Substitutions in a nanobody against a YdhG-like domain protein

The target is a YdhG-like domain-containing protein from Alphaproteobacteria.

Target sequence: MSNESPFAILSGLLRPYAPQMTVKADTGETYLLEEERSEPKPQMFGKAQIGKRYTSLHLMGVYCRPELLDGMSDALRKRMQGKSCFNFTKAEQIPRAELERLIRRCYESL

Starting nanobody, numbered sequentially along its chain: QVQLVESGGGLVRTGGSLRLSCAASGSISNRDYFKWYRQAPGLQREWIATILTAEIILYASSVEGRFTGSRENEETVYLYLNNLEPEDTAVYYCEVRIFRSSAGYWGQGTQVTVSS

Here is the predicted structure of the unmutated complex.
Amino acid sequence: MSNESPFAILSGLLRPYAPQMTVKADTGETYLLEEERSEPKPQMFGKAQIGKRYTSLHLMGVYCRPELLDGMSDALRKRMQGKSCFNFTKAEQIPRAELERLIRRCYESL
Amino acid sequence: QVQLVESGGGLVRTGGSLRLSCAASGSISNRDYFKWYRQAPGLQREWIATILTAEIILYASSVEGRFTGSRENEETVYLYLNNLEPEDTAVYYCEVRIFRSSAGYWGQGTQVTVSS
Repeated sequence: MSNESPFAILSGLLRPYAPQMTVKADTGETYLLEEERSEPKPQMFGKAQIGKRYTSLHLMGVYCRPELLDGMSDALRKRMQGKSCFNFTKAEQIPRAELERLIRRCYESL
Repeated sequence: QVQLVESGGGLVRTGGSLRLSCAASGSISNRDYFKWYRQAPGLQREWIATILTAEIILYASSVEGRFTGSRENEETVYLYLNNLEPEDTAVYYCEVRIFRSSAGYWGQGTQVTVSS
């Protein structure tokens, strides 16, 4: 099996939500979904981005509702930076099922 | 101003079940959420569940599979305690958290005692 990059994994976790969102970026290095809600203004839903040191997942839902992280695994906690960002350097660091559930809960809490 | 009352505690034998209730009064919306904690004698208060909505309920690993939370409406949540063991003996507390606020309100707690 070919190895998926961290970016392919993280953007792939976001892509199912695109039909309900505005795709603000879809490049080889950035995948960005914005909510279509206007109040108080459109906000980022999530972004996968290749940075200098890390490939990152940003989730506005976690920033808005940090309680969604209650019970978070140690593996995911180790990746968190700030209030809404998770940083990865390798695909095997990505707890895919846990992130899939977290992203779903971010969407359902809108 | 929110007032919060827990109920449903009591004495039960090992393997038994209880249903705890938490009822809030005042201005509570569907974006506000509830947490359950417990505190055994001599120990620190332990988070056990977060009830965001009827569909989004999070559990501490220590109780997952045995305890079930539910949200009946904006003001009322339950915690079903199943397969109870003596180490589950504690005062159980409910907290309501106001969305996008540092404000939180607590009840007085309800005692759960599990006998062998």

All structures and binding effects here come from computation, not measurement.

In the binder's CDR2, Thr50 hydrogen-bonds to and rests against target Asp70, while Ile57 only grazes target Arg105. If we introduce Thr50Ile and Ile57Phe, should we expect the binder to improve?

Result: No, expect a steep decline. The candidate has no reliably modelled binding position. Isoleucine lacks the hydroxyl that bonds to Asp70, a plausible cause, though Phe57 may share the blame.

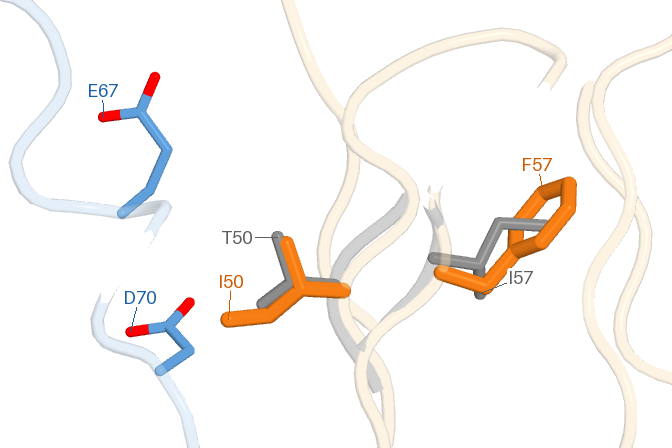
Thr50Ile and Ile57Phe overlaid on the earlier pose near target Glu67 and Asp70, with old side chains gray, new ones orange and target residues blue. Only one of the repeated predictions is pictured each time, with dashes for its possible hydrogen bonds; the text goes by what most predictions agree on, which may be fewer bonds.

Binder Leu52, also in CDR2, lies against target Arg65, Glu67 and Leu68. Does Leu52Lys strengthen or weaken the complex?

Result: It is predicted to weaken it greatly, and no dependable pose emerges. Although Glu67 offers an opposite charge, a long cation probably fits poorly beside Arg65 and the nonpolar Leu68.

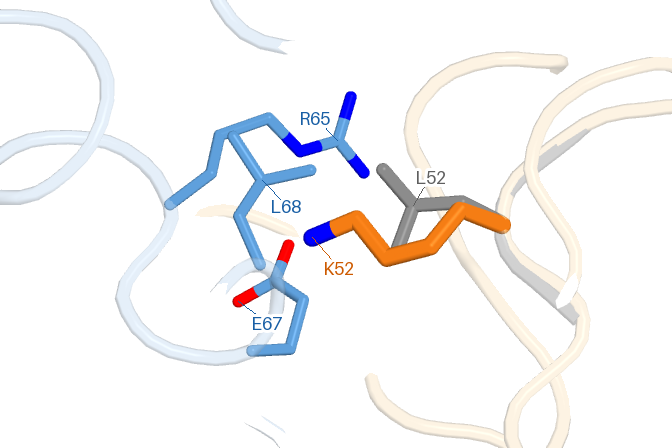
Leu52Lys overlaid on the earlier pose, with target Arg65, Glu67 and Leu68.

Is Leu52Arg, which replaces the same binder leucine among the same target neighbours, favourable or unfavourable for binding?

Result: Strongly unfavourable in the prediction, again with no trustworthy pose. The lysine and arginine outcomes together suggest that this spot rejects long, positive side chains.

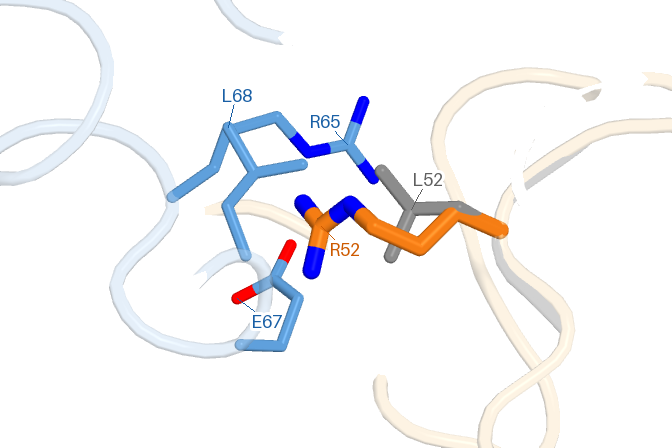
Leu52Arg placed on the earlier pose beside target Arg65, Glu67 and Leu68.

Leu52Val shortens that side chain facing target Arg65, Glu67 and Leu68. Does this candidate retain less affinity than the incumbent, the best design so far, which is still the starting nanobody?

Result: No, it is predicted to hold more, and it becomes the incumbent. Valine only brushes those residues, so the contacts do not explain the gain. A compact nonpolar group may let the surrounding interface settle more easily.

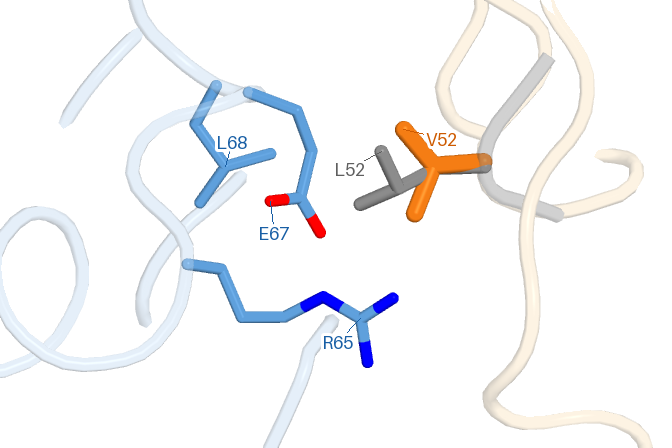
Leu52Val with target Arg65, Glu67 and Leu68.

In CDR1, binder Arg31 hydrogen-bonds through its backbone to target Arg65, with their positive charges close together. If we introduce Arg31Trp, should we expect an improvement?

Result: No, expect a decline. Trp31 makes no lasting target contact. Binder Asp32 gains a salt bridge to Arg65 but approaches the like charge of target Glu67, and binder Leu58 loses contact with target Asp70. Removing the repulsion apparently does not repay the lost bond and rearrangement.

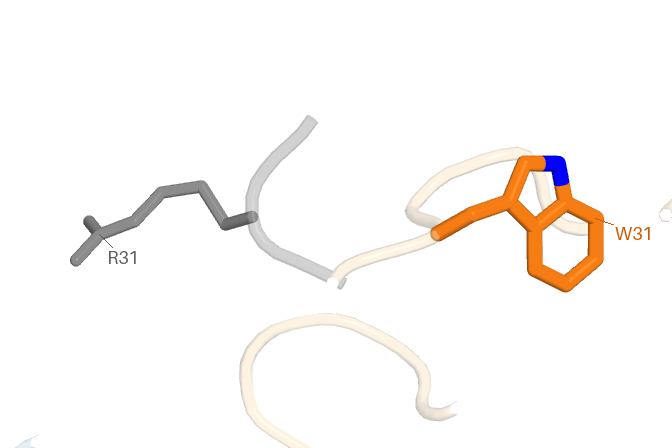
Arg31Trp, with the old binder laid onto the new pose and no target residue close enough to draw.

In CDR2, binder Ile56 touches target Arg105, Glu108 and Ser109, while binder Leu58 touches target Leu68, Asp70 and Arg105. Do Ile56Val and Leu58Phe together strengthen or weaken the complex?

Result: They weaken the modelled complex. Phe58 keeps the leucine's partners and binder Val52 settles against target Arg65, but Val56 reaches only Glu108. Reduced coverage of that target helix may be the cost in this setting.

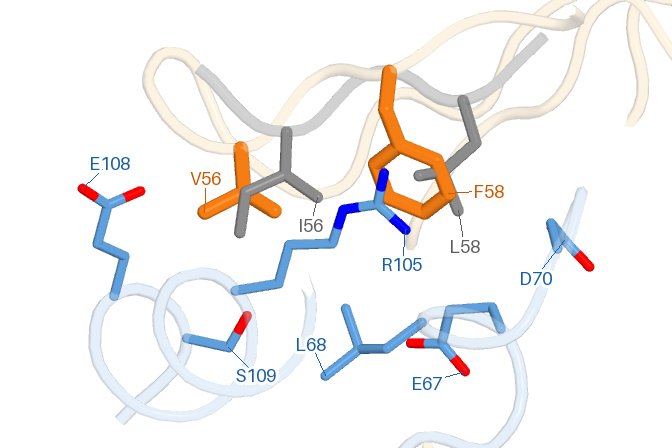
Ile56Val and Leu58Phe with target Glu67, Leu68, Asp70, Arg105, Glu108 and Ser109.

Binder Tyr33 in CDR1 leans on target Glu67, and binder Glu55 in CDR2 just skims target Glu108. Is the pairing of Tyr33Thr and Glu55Lys favourable or unfavourable?

Result: Favourable, by prediction, and both join Val52 in the incumbent. Thr33 still meets Glu67, while Lys55 has no stable target contact. Binder Arg97 now lies against Glu67 and forms a salt bridge with it, and Val52 meets target Leu68. Removing the ring may admit Arg97, and removing the acid may ease repulsion from Glu108, but neither effect is isolated.

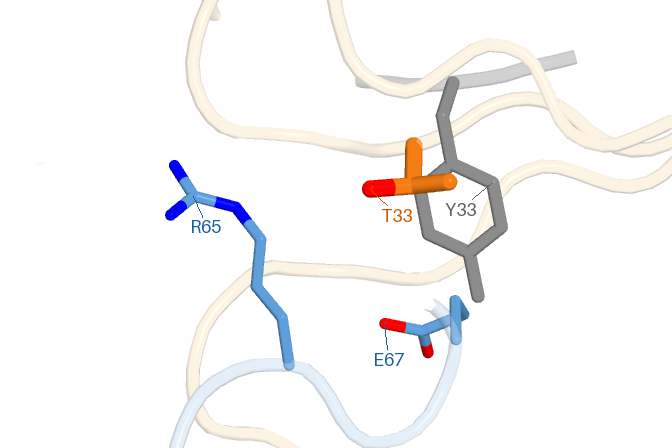
Tyr33Thr with target Arg65 and Glu67.

Binder Val52 and Leu58 both touch target Leu68, and Leu58 also meets target Arg105. Does a candidate with Val52Gly and Leu58Glu retain less affinity than the incumbent?

Result: Yes, it is predicted to retain far less, with no convincing placement on the target. Both substitutions take nonpolar surface away from Leu68, and the glutamate could also be repelled by target Asp70.

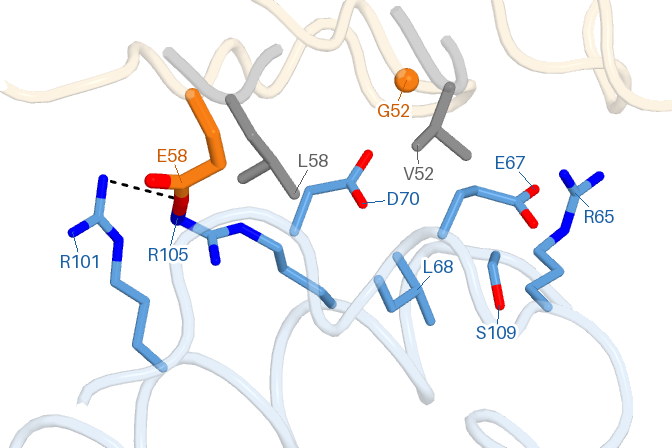
Val52Gly and Leu58Glu amid target residues including Arg65, Leu68, Asp70 and Arg105.

Binder Ile56 covers target Arg105, Glu108 and Ser109, and binder Phe99 in CDR3 covers target Cys64 and Arg65. Should we expect Ile56His with Phe99Gln to improve the binder?

Result: No, expect a large decline. The complex cannot be modelled with confidence. Both hydrophobic side chains become more polar, which probably undermines packing at one site or both.

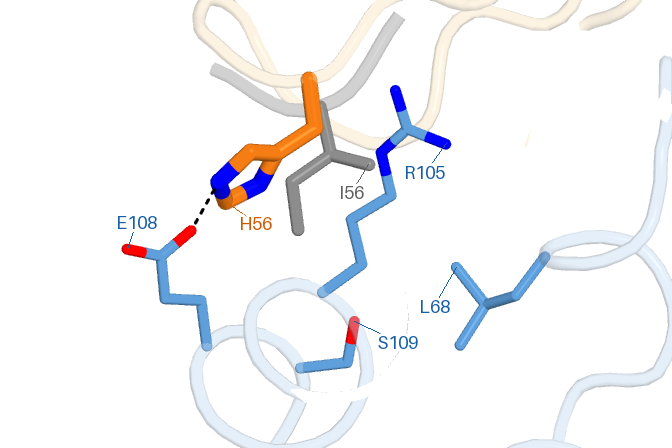
Ile56His with target Leu68, Arg105, Glu108 and Ser109.

Binder Val52 contacts target Leu68. In CDR3, binder Arg100 rests on target Cys64, and their backbones share a hydrogen bond. Do Val52Leu and Arg100Gly strengthen or weaken the complex?

Result: They are predicted to do neither, so the incumbent stays. Leu52 adds contact with target Arg65, while Gly100 has no persistent target partner. A gain and a loss may cancel, or both changes may matter little.

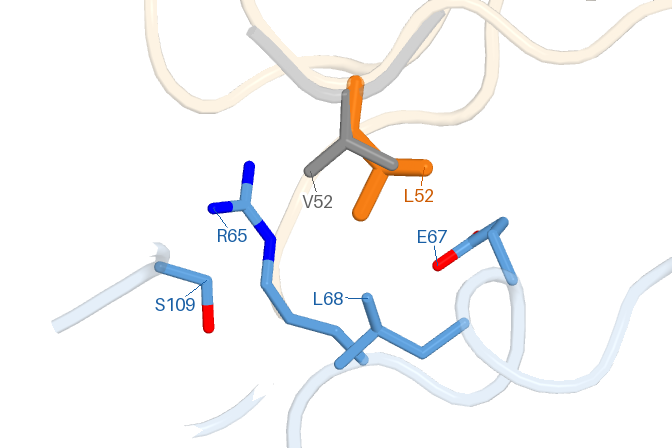
Val52Leu with target Arg65, Glu67, Leu68 and Ser109.

Binder Thr50 touches and hydrogen-bonds to target Asp70, and binder Arg97 in CDR3 makes its salt bridge with target Glu67. Are Thr50Asn and Arg97Lys together favourable or unfavourable?

Result: Unfavourable, as computed. Asn50 keeps the Asp70 contacts and adds a hydrogen bond to the Glu67 backbone, and binder Lys35 also reaches Glu67. Lys97 touches that glutamate without a salt bridge, a loss that may outweigh the additions.

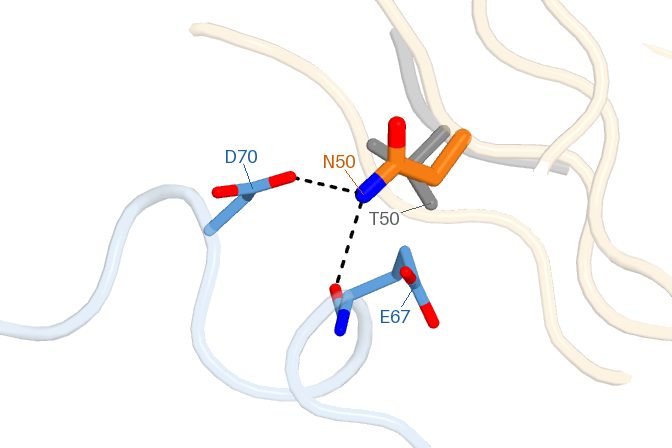
Thr50Asn with target Glu67 and Asp70.

In the incumbent carrying Thr33 and Lys55, Ile56 lies on target Arg105, Glu108 and Ser109, and Leu58 on target Leu68 and Arg105. Does a candidate adding Ile56Val and Leu58Phe to this design retain less affinity?

Result: No, its predicted affinity is higher, and it becomes the incumbent. This time Val56 holds Arg105 as well as Glu108, and Phe58 spans target Leu68, Asp70 and Arg105. Target Glu67 gains a hydrogen bond from binder Thr33 and contact with binder Lys35, while the binder's framework Trp47 hydrogen-bonds to Asp70.

These gains seem to outweigh the loss of the Arg97 salt bridge and of packing by binder Thr50 on Asp70 and binder Val52 on Leu68. The same pair hurt before Thr33 and Lys55 arrived, so its predicted value depends on the surrounding sequence.

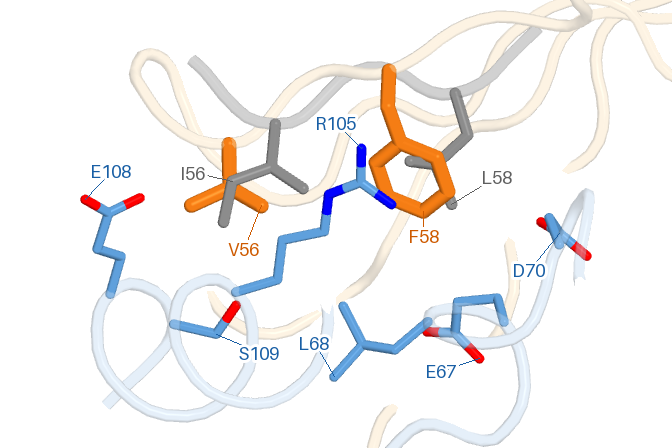
Ile56Val and Leu58Phe beside target Glu67, Leu68, Asp70, Arg105, Glu108 and Ser109.

Binder Thr33 touches and hydrogen-bonds to target Glu67, and binder Phe99 sits against target Cys64 and Arg65. If we introduce Thr33Asn and Phe99Leu, should we expect an improvement?

Result: No, expect a sharp decline. Asn33 preserves the Glu67 contacts, but Leu99 hardly reaches its partners. The binder also loses the Trp47 bond to target Asp70, Arg97 packing on Glu67 and the Arg100 backbone bond to Cys64. The missing ring may have braced CDR3, though Asn33 could contribute too.

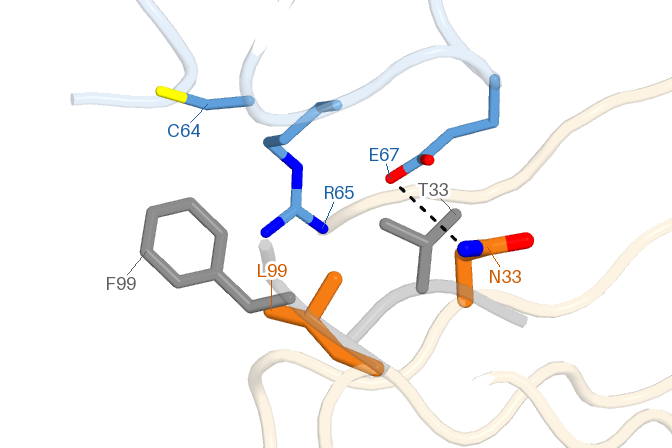
Thr33Asn and Phe99Leu with target Cys64, Arg65 and Glu67.

Binder Val52 now rests on target Arg65, and binder Arg97 on target Glu67. Do Val52Phe and Arg97Pro strengthen or weaken the complex?

Result: They are expected to weaken it severely. Phe52 adds target Leu68 and Ser109, Pro97 still meets Glu67, and binder Arg100 reaches target Tyr63. However, binder Val56 leaves target Arg105, and target Asp70 loses its Phe58 packing and Trp47 hydrogen bond. The bulky ring may displace its neighbours, or proline may distort CDR3.

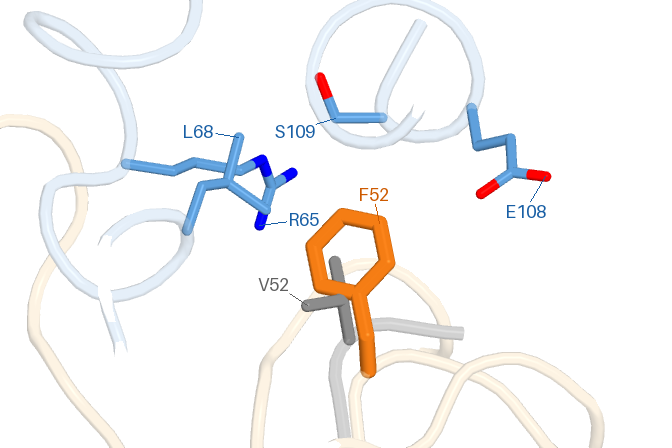
Val52Phe with target Arg65, Leu68, Glu108 and Ser109.

Binder Arg31 still makes its backbone hydrogen bond to the like-charged target Arg65. Is Arg31Tyr favourable or unfavourable?

Result: It is predicted to be highly unfavourable. Like tryptophan, tyrosine finds no steady partner, and binder Asp32 pairs with Arg65 while nearing the negative target Glu67. The hydrogen bonds from binder Trp47 to target Asp70 and binder Arg100 to target Cys64 also vanish. An aromatic residue here seems to shift CDR1 into a poorer arrangement.

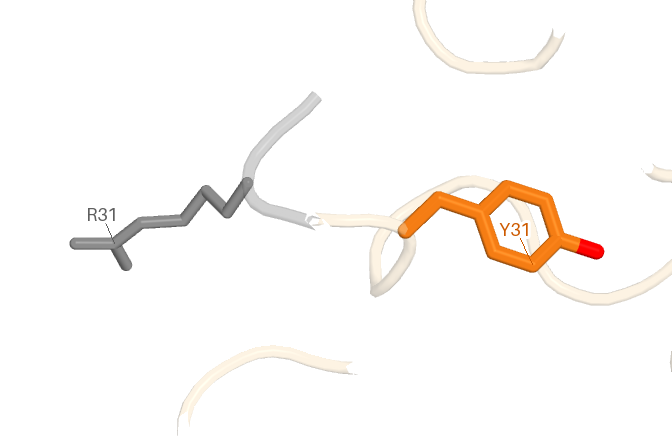
Arg31Tyr, with the old binder superimposed on the new pose and no target residue near enough to show.

Binder Phe58 spans target Leu68, Asp70 and Arg105, while binder Arg100 hydrogen-bonds to target Gln43 besides holding target Cys64. Does a candidate with Phe58Asn and Arg100Asn retain less affinity than the incumbent?

Result: Yes, much less is predicted. Asn58 bonds to the Asp70 backbone and touches Arg105 but leaves Leu68, and Asn100 keeps only the backbone bond to Cys64. Binder Thr33 and Trp47 lose their hydrogen bonds, although the Arg97 salt bridge returns. Since a candidate with Gly100 held level, uncovering Leu68 is the likelier cause.

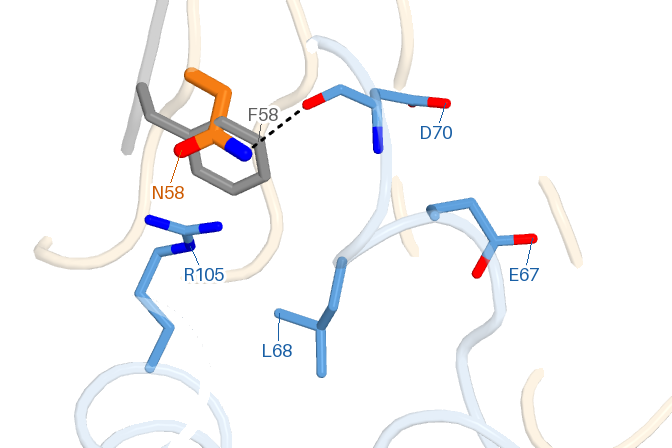
Phe58Asn with target Glu67, Leu68, Asp70 and Arg105.

With binder Val52 against target Arg65, and binder Arg100 engaging target Gln43 and Cys64, should we expect Val52Ile and Arg100Leu to improve the binder?

Result: No, expect no meaningful change, and the incumbent stays. Ile52 adds target Leu68, while Leu100 lies on Cys64 without hydrogen bonds. Binder Thr33 and Trp47 lose their bonds too, and binder Lys35 leaves target Glu67. Extra nonpolar packing may compensate.

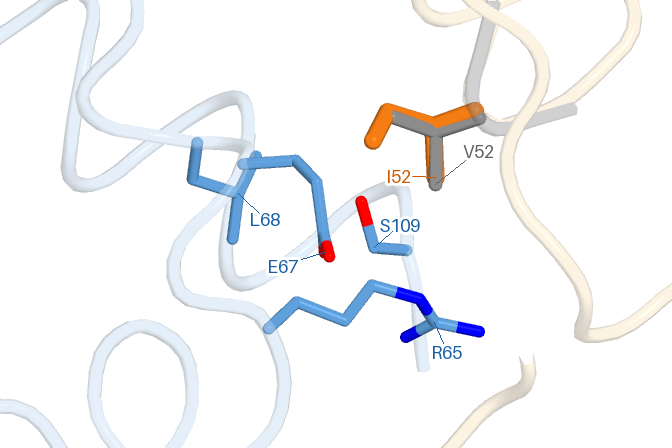
Val52Ile with target Arg65, Glu67, Leu68 and Ser109.

Binder Thr50 touches target Glu67 and hydrogen-bonds to target Asp70, and binder Arg100 bonds to target Gln43 and Cys64. Do Thr50Tyr and Arg100Tyr strengthen or weaken the complex?

Result: They weaken it greatly in the prediction, leaving no credible pose. Position 100 has varied before without net harm, so the stronger suspect is Tyr50, whose ring is probably too large for the space beside the two acids.

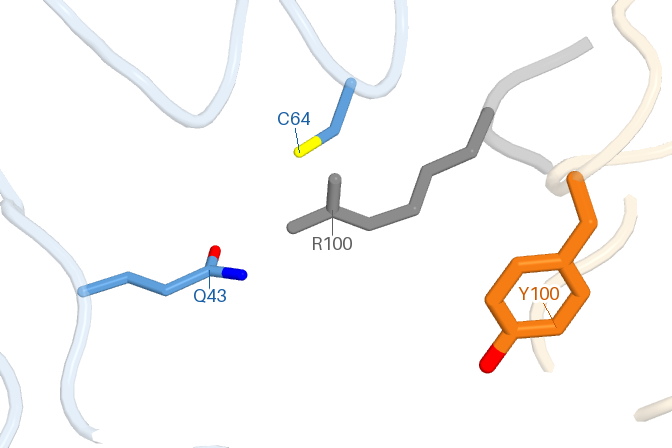
Arg100Tyr overlaid on the earlier pose, with target Gln43 and Cys64.

Binder Val56 meets target Arg105 and Glu108, and binder Phe99 meets target Cys64 and Arg65. Are Val56Ala and Phe99Leu together favourable or unfavourable?

Result: Very unfavourable, as modelled. Ala56 trades Arg105 for target Ser109, Leu99 keeps only Arg65, and binder Arg100 loses its backbone bond to Cys64. Binder Lys35 and Arg97 also leave target Glu67. New hydrogen bonds from binder Thr33 to Arg65 and binder Thr53 to the Glu108 backbone apparently cannot replace the lost packing.

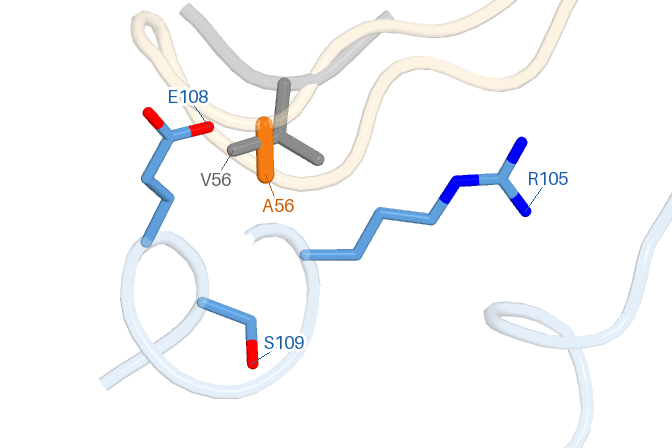
Val56Ala with target Arg105, Glu108 and Ser109.

The best design overall carries Tyr33Thr, Leu52Val, Glu55Lys, Ile56Val and Leu58Phe. It is predicted to be far better than the starting nanobody, and its interface is modelled with confidence.

Final sequence: QVQLVESGGGLVRTGGSLRLSCAASGSISNRDTFKWYRQAPGLQREWIATIVTAKVIFYASSVEGRFTGSRENEETVYLYLNNLEPEDTAVYYCEVRIFRSSAGYWGQGTQVTVSS

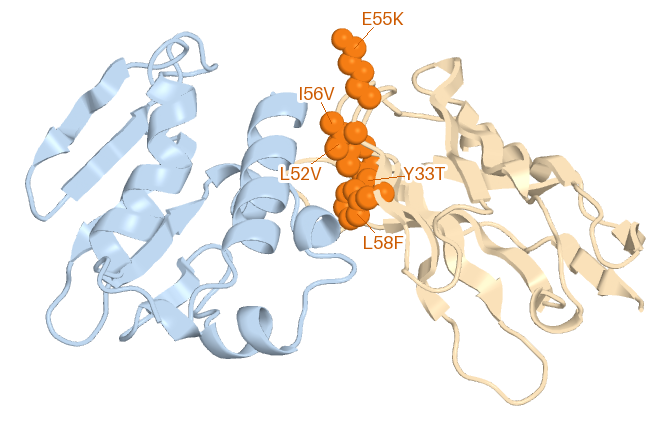
The whole final complex, with the target pale blue, the binder pale orange and side chains that differ from the start as orange spheres.

Against this target, the predictions favour a binder that surrounds target Glu67 and Asp70 with hydrogen-bond donors and positive charge. Binder Thr33 and Thr50 supply compact hydroxyl-bearing side chains, Lys35 forms a salt bridge with Asp70, Arg97 lies against Glu67, and Trp47 bonds to Asp70 while covering target Gly71.

Around these polar contacts, they favour nonpolar side chains of fitting size: valine at binder position 52, with leucine or isoleucine tolerated, Val56 and Phe58 along target Leu68, Arg105 and Glu108, and Phe99 on target Cys64 and Arg65. The Val56 and Phe58 pair helps only in the design that already has Thr33 and Lys55. Binder Arg31 is worth keeping despite the neighbouring positive charge, whereas position 100 appears more forgiving.

The predictions argue most directly against long cations at binder position 52 and aromatic rings at 31. Paired substitutions also caution against glycine or phenylalanine at 52, replacing Thr50 or Arg97, histidine or alanine at 56, polar residues at 58, and giving up the ring at 99.